# An antibody Fv against a WXG100 family protein

The target is a WXG100 family type VII secretion protein from Eubacteriales. The site considered here lies on the surface of its helices.

Target sequence: MAKSNSSGQVNHLDTINFNETILAFNGYIKRYEGIVSSVDQITGQVLARWDGVGHDAFEKDCKQVQLNLKDIAGIMYDLRDALTNAHSEYMKTDNSLSKSFES

Starting Fv: VH: QVQLVQSGAEVKKPGASVKLSCKASGYNFLVFGMHWVRQAPGQSLEWLGWIFPFLGLMQYSQKFQDRVTITRDTSARTSYMELSSLRSGDTAVYFCARDFGEVPIDEDNYWGKGTLVTVSS VL: DIQMTQSPDSLAVSLGERATINCKSSQSLFDSRLNINLVAWYQQKPGQPPKVLIYWNFYRVSGVPDRFSASGSGTDFTLTISSLQAADVAVYYCHQDYTPPDTFGQGTKVEIK

Co-folded model of the target and the binder:
Amino acid sequence: MAKSNSSGQVNHLDTINFNETILAFNGYIKRYEGIVSSVDQITGQVLARWDGVGHDAFEKDCKQVQLNLKDIAGIMYDLRDALTNAHSEYMKTDNSLSKSFES
Amino acid sequence: QVQLVQSGAEVKKPGASVKLSCKASGYNFLVFGMHWVRQAPGQSLEWLGWIFPFLGLMQYSQKFQDRVTITRDTSARTSYMELSSLRSGDTAVYFCARDFGEVPIDEDNYWGKGTLVTVSS
Amino acid sequence: DIQMTQSPDSLAVSLGERATINCKSSQSLFDSRLNINLVAWYQQKPGQPPKVLIYWNFYRVSGVPDRFSASGSGTDFTLTISSLQAADVAVYYCHQDYTPPDTFGQGTKVEIK
Repeated sequence: MAKSNSSGQVNHLDTINFNETILAFNGYIKRYEGIVSSVDQITGQVLARWDGVGHDAFEKDCKQVQLNLKDIAGIMYDLRDALTNAHSEYMKTDNSLSKSFES
Repeated sequence: QVQLVQSGAEVKKPGASVKLSCKASGYNFLVFGMHWVRQAPGQSLEWLGWIFPFLGLMQYSQKFQDRVTITRDTSARTSYMELSSLRSGDTAVYFCARDFGEVPIDEDNYWGKGTLVTVSS
Repeated sequence: DIQMTQSPDSLAVSLGERATINCKSSQSLFDSRLNINLVAWYQQKPGQPPKVLIYWNFYRVSGVPDRFSASGSGTDFTLTISSLQAADVAVYYCHQDYTPPDTFGQGTKVEIK
């Protein structure tokens, strides 16, 4: 149950949890990009040893896979940024209301 | 609680191979990468490589890539590091270390206690 | 490979005084998308594995005393122990995971003067 502070105190619990959520997002993005890098390294090793028909087609497919994985990372960054922007707008509104009550 | 239990000390002659193990418990072995790092006596830490157990994906330091093999057994929740063509400069303590995992990072140390490998003629 | 250079190699500090360890990388370790520096600081006592104190050159691992802090950005990084305790006698390493291979500084031995 949402409890407005009857004494006029501002509840900043959402701000603390929000910062931890952004930190976790950055952690997941870093781990995801590490895995993508490992896939790139392994496929590059396969390509370096490939001595036959299909090399160029496989290389093209690997590059397209990397672009698709990069797009997924972009979505994760976009979601993090959307959360950051929403939090910033929330803090502006909360600060504005607090100043109104001071006057 | 995260634990990494490493195999015992090894004494080897130049030219031999060594295969070290690191048994993991207290977390999902499949979804966290495992690093292998060594430390020669009185020296700094030297990264050998990394494995992501779910897919068996690995990266090796270019310095070691011709001599090091990192593997895992998912049912045993164990990573292995094999170093071939040993020389006296390979004498070191060999550590396994799990990736940091989720952030914020808890107090737990995500390193094994290390395995001493001594290479002597 | 990214070179990590620490200074000094050893440091003697009186109990309760400030200890400062510097680390310089051969290239920037700042990730602009994550908005972090990919630097970690490790403490190692004799006969023990390294223990991470601070990651992303800012965040203390839970349980690490607040006398440990890190600062700097780009290529220049600093670990500070604001009031040295006897338990802080160890070798300290900076570390980067910006690009493989991971690399470590040569270490800084901290002793009580």

All structures and outcomes here come from computation, with no affinities measured. Numbering is sequential along each chain rather than following an antibody scheme. Binder residues are marked heavy-chain or light-chain; all others belong to the target. Each variant is made from, and compared with, the running best, initially the starting Fv.

## The binding loops and adjoining framework

The starting Fv has no reliable modelled placement on the target, so its residues have no assignable contacts. What effect does light-chain D97T, in CDR-L3, have on recognition?

Prediction: Recognition suffers. Threonine removes a negative charge, but the placement remains uncertain, leaving no structural explanation.

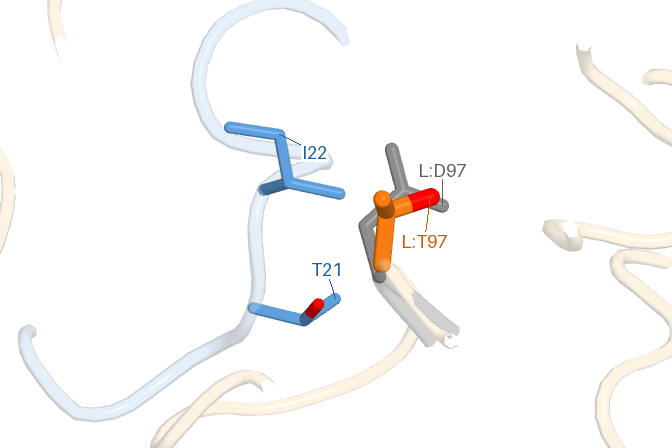
Light-chain D97T superposed near target Thr21 and Ile22, with the old side chain gray, the new one orange and target residues blue. The close-ups each come from a single predicted structure, whose polar contacts are dashed; the text follows the consensus of the predictions, so the two can differ.

Say we engineer light-chain Y55L into the framework. Gain, loss, or no real change in binding?

Prediction: Loss. Leucine gives up an aromatic ring and a hydroxyl, though neither design docks clearly enough to show whether those groups meet the target.

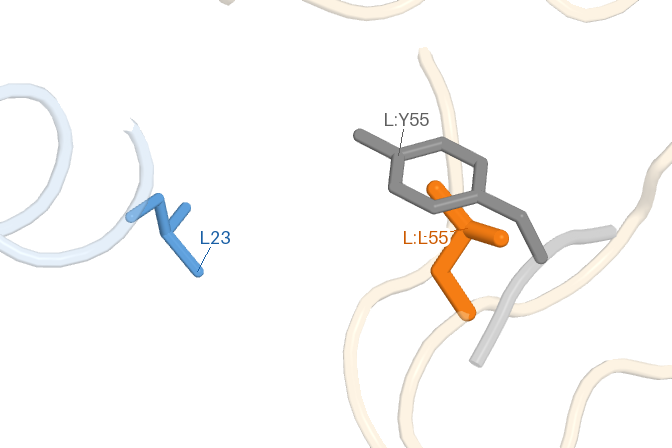
Light-chain Y55L with target Leu23.

Does heavy-chain E102D, in CDR-H3, render the binder less effective?

Prediction: Yes, less effective. Aspartate keeps the charge on a shorter side chain. With the binding mode unresolved, the cause is unclear.

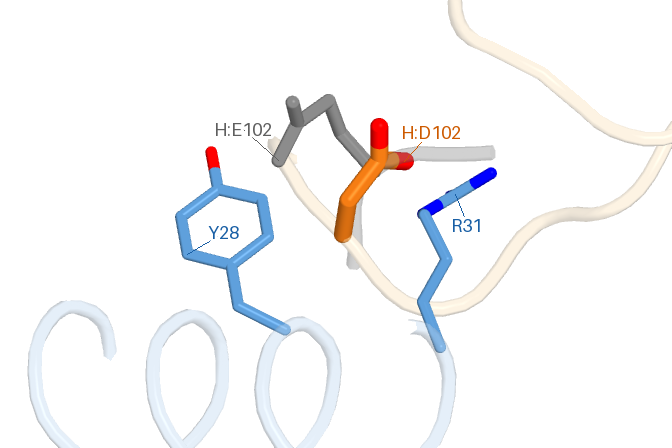
Heavy-chain E102D with target Tyr28 and Arg31.

How does recognition respond to heavy-chain L57Y + heavy-chain P104G + light-chain R33F, in CDR-H2, CDR-H3 and CDR-L1?

Prediction: Recognition suffers. The variant adds two aromatic rings, frees a backbone constraint and removes a positive charge, yet still finds no dependable placement.

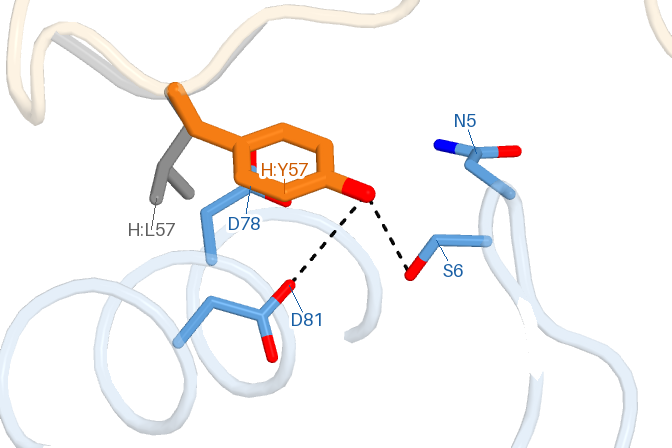
Heavy-chain L57Y superposed near target Asn5, Ser6, Asp78 and Asp81.

Suppose we make heavy-chain L57Y alone. Gain, loss, or no real change?

Prediction: Loss. The larger, more polar tyrosine is unfavorable by itself, although no trustworthy contacts show why. The starting Fv remains the running best.

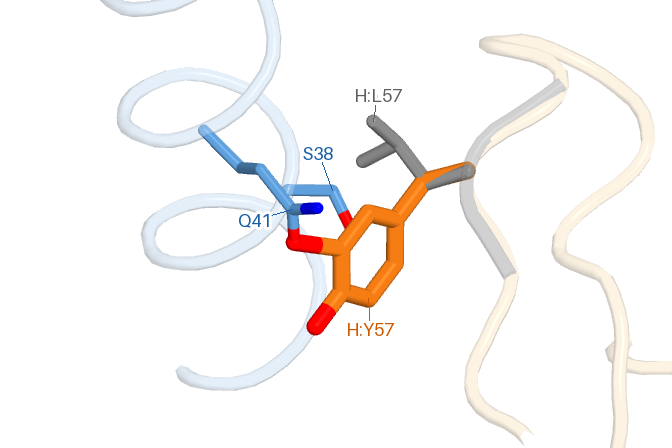
Heavy-chain L57Y superposed near target Ser38 and Gln41.

Does heavy-chain M58P, at the next position in CDR-H2, make binding less effective?

Prediction: No, more effective. The Fv now takes a defined position, with the proline's backbone hydrogen-bonded to Ser38. Proline restricts backbone motion and may hold the loop in a shape that suits the helix. This mutation is carried forward.

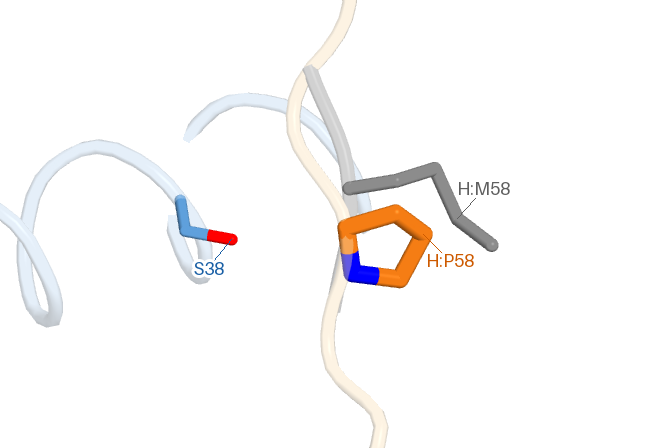
Heavy-chain M58P with target Ser38.

## CDR-L1 and the heavy-chain loops

Heavy-chain Phe32 (CDR-H1) grazes Arg31, and heavy-chain Glu102 rests against Tyr28. In CDR-L1, light-chain Arg33 forms a salt bridge with Glu33, lies against Tyr77 and has a backbone hydrogen bond to Arg80. Light-chain Leu34 nestles among Asn26, Ile29, Lys30 and Tyr77. What does heavy-chain F32W + heavy-chain E102V + light-chain R33K + light-chain L34F do to recognition?

Prediction: Recognition suffers greatly. The defined placement disappears. Disturbing two well-connected CDR-L1 residues is a plausible cause, but the heavy-chain mutations may contribute.

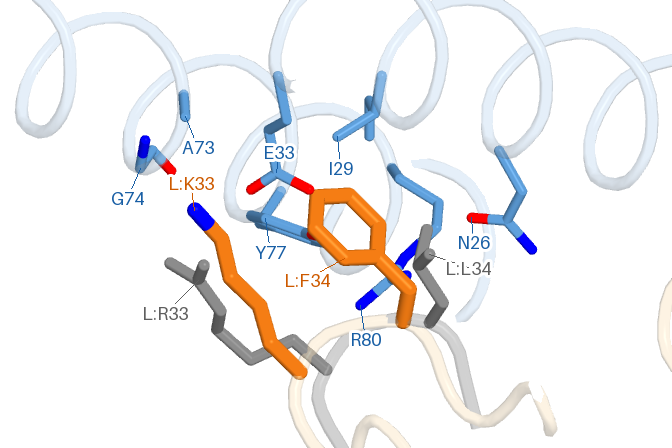
Light-chain L34F + light-chain R33K superposed near target Asn26, Ile29, Glu33, Tyr77 and Arg80.

Heavy-chain Leu55 (CDR-H2) only brushes Ile35, as heavy-chain Gly101 (CDR-H3) does Arg31. Say we change them and the same CDR-L1 pair, making heavy-chain L55F + heavy-chain G101L + light-chain R33K + light-chain L34Y. Gain, loss, or no real change?

Prediction: Loss. The Fv sits differently, with the new phenylalanine against Val39 and the new leucine against Ile35. The lysine keeps the Glu33 salt bridge, and the tyrosine hydrogen-bonds to Glu33 and, through its backbone, Asn26. Neither retains contact with Tyr77, which may outweigh these additions.

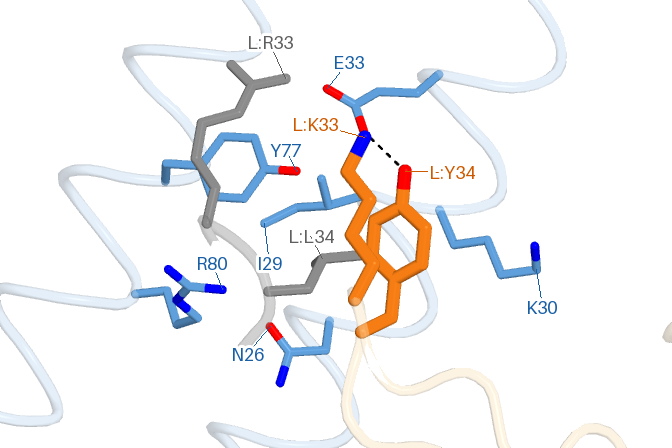
Light-chain L34Y + light-chain R33K with target Asn26, Ile29, Lys30, Glu33 and Tyr77.

Heavy-chain Leu57 lies against Ser38 and Ile42, light-chain Tyr59 (CDR-L2) covers Leu23, and the CDR-L1 pair meets Tyr77. Does heavy-chain L57F + light-chain R33K + light-chain L34Q + light-chain Y59D render the binder less effective?

Prediction: Yes, far less effective. No clear binding mode survives. Placing polar glutamine and charged aspartate against largely nonpolar surfaces may be costly, though no mutation is isolated here.

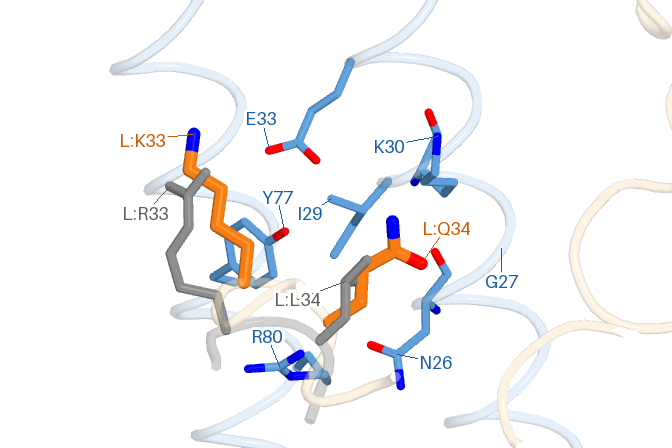
Light-chain L34Q + light-chain R33K superposed near target Asn26, Ile29, Lys30, Glu33 and Tyr77.

Heavy-chain Gly33 (CDR-H1) has no consistent partner, heavy-chain Gly101 just reaches Arg31, and light-chain Leu38 (CDR-L1) leans on Lys30. How does heavy-chain G33F + heavy-chain G101F + light-chain L38E affect recognition?

Prediction: Recognition improves greatly. Heavy-chain Phe33 covers Arg31, Gly34 and Ile35, while heavy-chain Phe101 covers Gly27, Lys30 and Arg31. The target's glycines have no side chains and probably leave hollows that rings can fill. The glutamate keeps the Lys30 contact and adds a salt bridge.

Ser38 also gains hydrogen bonds from heavy-chain Trp50 and heavy-chain Gln59 while losing the one from heavy-chain Pro58. The credit cannot be divided, and all three mutations are carried forward.

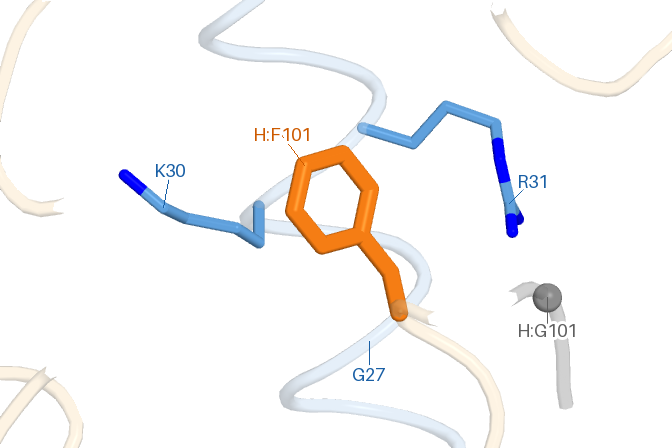
Heavy-chain G101F superposed near target Gly27, Lys30 and Arg31.

Heavy-chain Phe33 now lies over Gly34, light-chain Glu38 pairs with Lys30, and light-chain Tyr59 touches Leu23. Say we introduce heavy-chain F33I + light-chain E38V + light-chain Y59G. Gain, loss, or no real change?

Prediction: A large loss. The Fv can no longer be placed reliably, probably because it gives up a flat ring, a charge pair and its cover for Leu23 together.

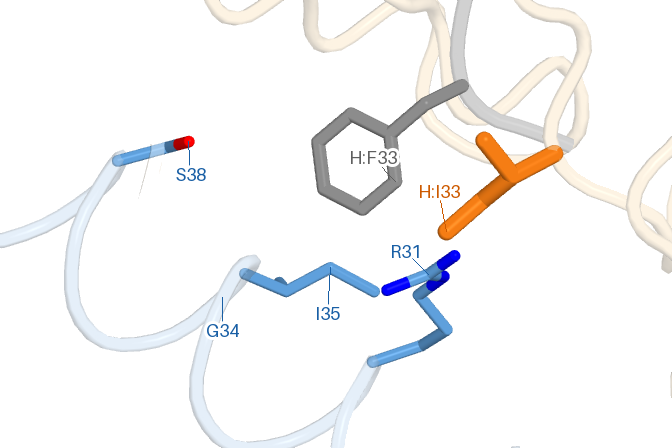
Heavy-chain F33I with target Arg31, Gly34, Ile35 and Ser38.

## CDR-H2, CDR-L2 and neighboring loops

Heavy-chain Gln59 (CDR-H2) hydrogen-bonds to Ser37 and Ser38 and rests against both and Gln41. Heavy-chain Val103 (CDR-H3) touches Leu23, and light-chain Trp56 (CDR-L2) touches Asn26. What happens to recognition with heavy-chain Q59T + heavy-chain V103L + light-chain W56N?

Prediction: Recognition suffers greatly. The threonine still bonds to Ser38 but misses Ser37, the asparagine finds no lasting partner, and the leucine keeps Leu23. Packing on Val39 and Ile29 is also lost elsewhere. The two shortened side chains probably lack the necessary reach.

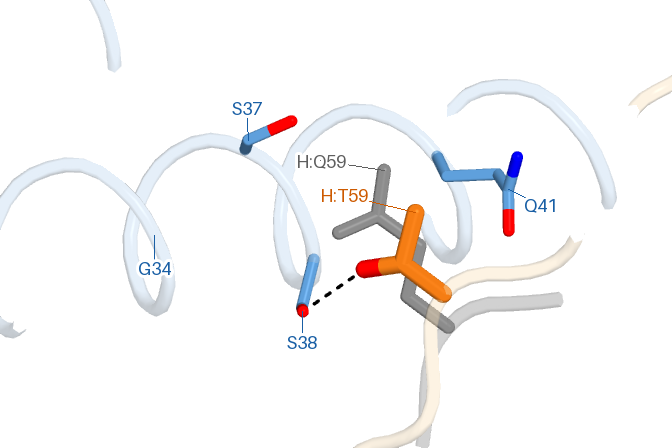
Heavy-chain Q59T with target Gly34, Ser37, Ser38 and Gln41.

Heavy-chain Val31 (CDR-H1) bonds through its backbone to Arg31, heavy-chain Gln59 engages both serines and Gln41, and light-chain Tyr59 meets Leu23. Is heavy-chain V31W + heavy-chain Q59T + light-chain Y59V a gain, a loss, or no real change?

Prediction: A large loss. The tryptophan adds packing on Arg31 and the valine retains Leu23, but the threonine loses Ser37 and Gln41, and heavy-chain Trp50 loses its bond to Ser38. Heavy-chain Q59T, shared with the previous variant, is a likely contributor, though it is not tested alone.

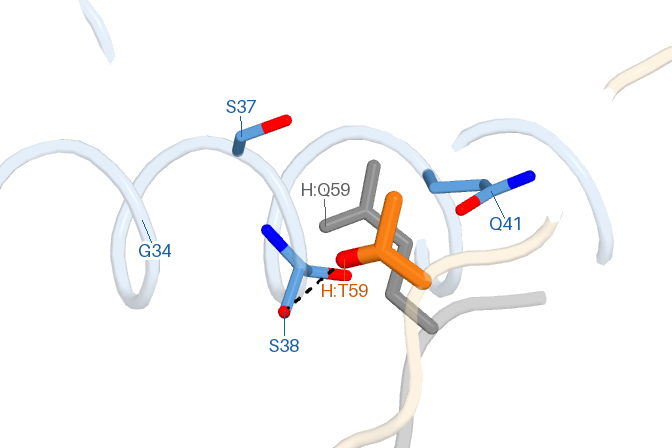
Heavy-chain Q59T beside target Gly34, Ser37, Ser38 and Gln41.

Light-chain Phe58, in CDR-L2, makes no persistent contact with the target. Does light-chain F58S make the binder less effective?

Prediction: No; about equally effective. Serine also stays clear of the target, which probably explains the indifference. The mutation is not kept.

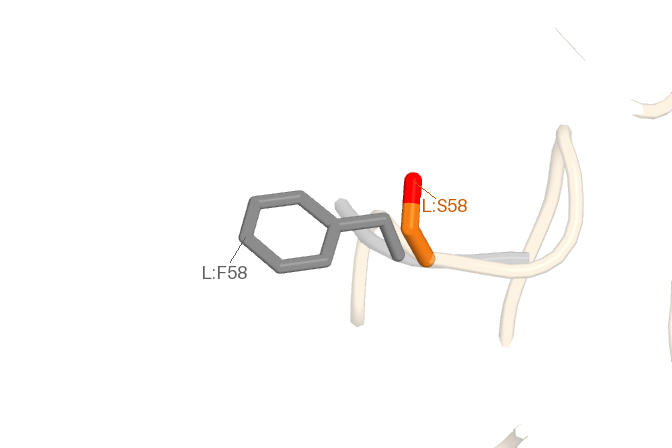
Light-chain F58S, with no target residue close enough to draw.

## The loops facing Leu23, Lys30 and Arg31

Heavy-chain Val31 has its backbone bond to Arg31, heavy-chain Phe100 (CDR-H3) lacks a regular partner, and heavy-chain Val103 meets Leu23. Light-chain Asp31 (CDR-L1) sits near the likewise negative Glu33. How does heavy-chain V31D + heavy-chain F100L + heavy-chain V103Y + light-chain D31N affect recognition?

Prediction: Recognition improves. The tyrosine reaches Glu20 as well as Leu23, and the neutral asparagine grazes Tyr77. The new aspartate preserves the backbone bond, while the leucine stays out of contact. Broader packing and reduced repulsion may outweigh the lost salt bridge between heavy-chain Asp99 and Arg31. All four mutations are carried forward, their separate effects unknown.

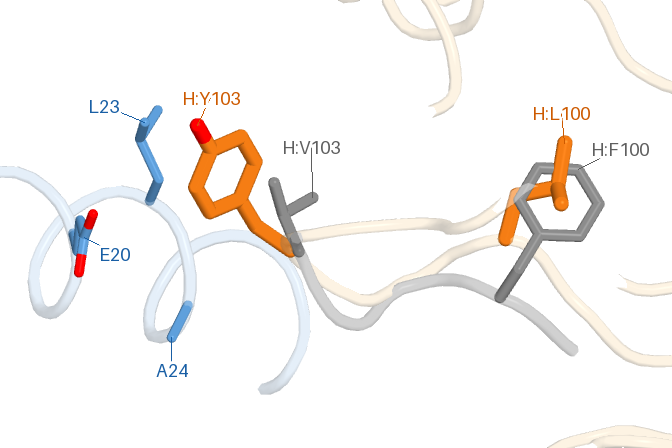
Heavy-chain V103Y + heavy-chain F100L with target Glu20, Leu23 and Ala24.

Heavy-chain Phe33 covers Arg31, Gly34 and Ile35, and heavy-chain Phe52 (CDR-H2) also meets Ile35. Light-chain Tyr59 rests on Leu23, and light-chain Asp97 brushes Lys30. Say we engineer heavy-chain F33D + heavy-chain F52W + light-chain Y59R + light-chain D97Q. Gain, loss, or no real change?

Prediction: A large loss. The placement becomes uncertain. Charged groups facing Ile35 and Leu23 would shed water with little compensation, a plausible but unisolated cause.

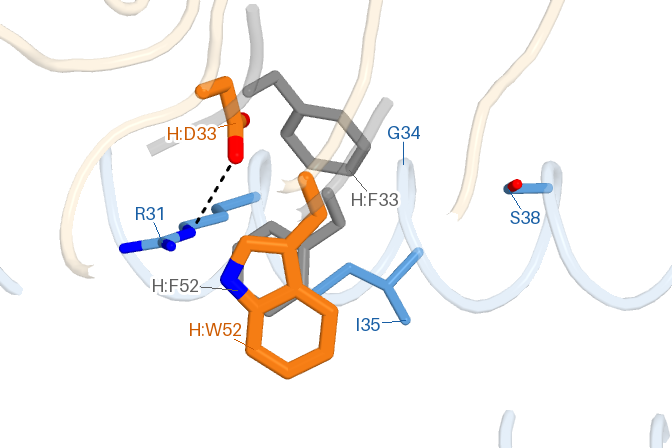
Heavy-chain F33D + heavy-chain F52W with target Arg31, Gly34, Ile35 and Ser38.

Light-chain Leu34 sits among Asn26, Ile29, Lys30 and Tyr77, with backbone hydrogen bonds to Asn26 and Arg80. Does light-chain L34Y alone render the binder less effective?

Prediction: Yes, less effective. Tyrosine keeps the packing partners and hydrogen-bonds to Glu33 and the Lys30 backbone, but both original backbone bonds vanish. The bulkier ring may keep the loop from seating as well, so the running best retains leucine.

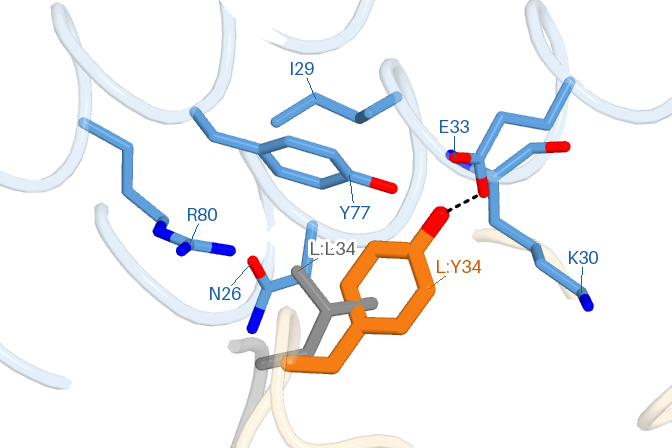
Light-chain L34Y with target Asn26, Ile29, Lys30, Glu33, Tyr77 and Arg80.

Light-chain Tyr59 lies against Leu23. What effect does light-chain Y59I have on recognition?

Prediction: Recognition looks essentially the same. Isoleucine also meets Leu23, suggesting that a nonpolar side chain suffices without a ring. The running best is unchanged.

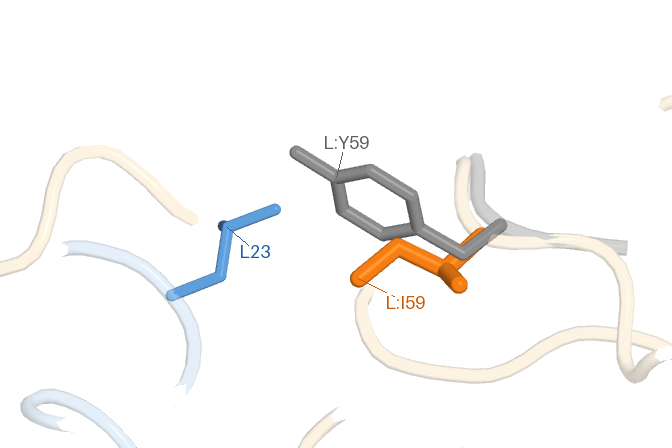
Light-chain Y59I with target Leu23.

## The interface as a whole

The overall best design carries heavy-chain V31D + G33F + M58P + F100L + G101F + V103Y and light-chain D31N + L38E. It has a well-defined modelled interface and is predicted to bind far better than the starting Fv.

Final Fv: VH: QVQLVQSGAEVKKPGASVKLSCKASGYNFLDFFMHWVRQAPGQSLEWLGWIFPFLGLPQYSQKFQDRVTITRDTSARTSYMELSSLRSGDTAVYFCARDLFEYPIDEDNYWGKGTLVTVSS VL: DIQMTQSPDSLAVSLGERATINCKSSQSLFNSRLNINEVAWYQQKPGQPPKVLIYWNFYRVSGVPDRFSASGSGTDFTLTISSLQAADVAVYYCHQDYTPPDTFGQGTKVEIK

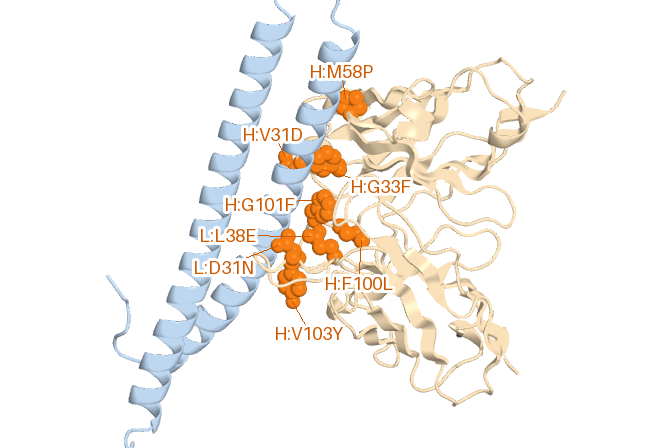
The final complex, with the target pale blue, the binder pale orange and side chains that differ from the start as orange spheres.

The predictions favor flat aromatic side chains at heavy-chain positions 33 and 101, lying over Gly34 and Gly27 and flanking Arg31. Around Ser37, Ser38 and Gln41, they favor proline at heavy-chain position 58 and a long, hydrogen-bonding glutamine beside it. In the other direction, heavy-chain Tyr103 spans Glu20 and Leu23, while light-chain position 59 accepts tyrosine or isoleucine.

In CDR-L1, the favored arrangement has light-chain Glu38 paired with Lys30, a neutral residue at light-chain position 31, and light-chain Leu34 against Ile29 and Tyr77. Light-chain Arg33 also lies on Tyr77, pairing with Asp78 and Asp81 in the final model.

The predictions argue against tyrosine at light-chain position 34 and, in the starting Fv, at heavy-chain position 57. Less firmly, because these mutations come in groups, they argue against shortening heavy-chain Gln59, replacing light-chain Arg33, removing the ring of heavy-chain Phe33, or placing charges against Leu23 and Ile35.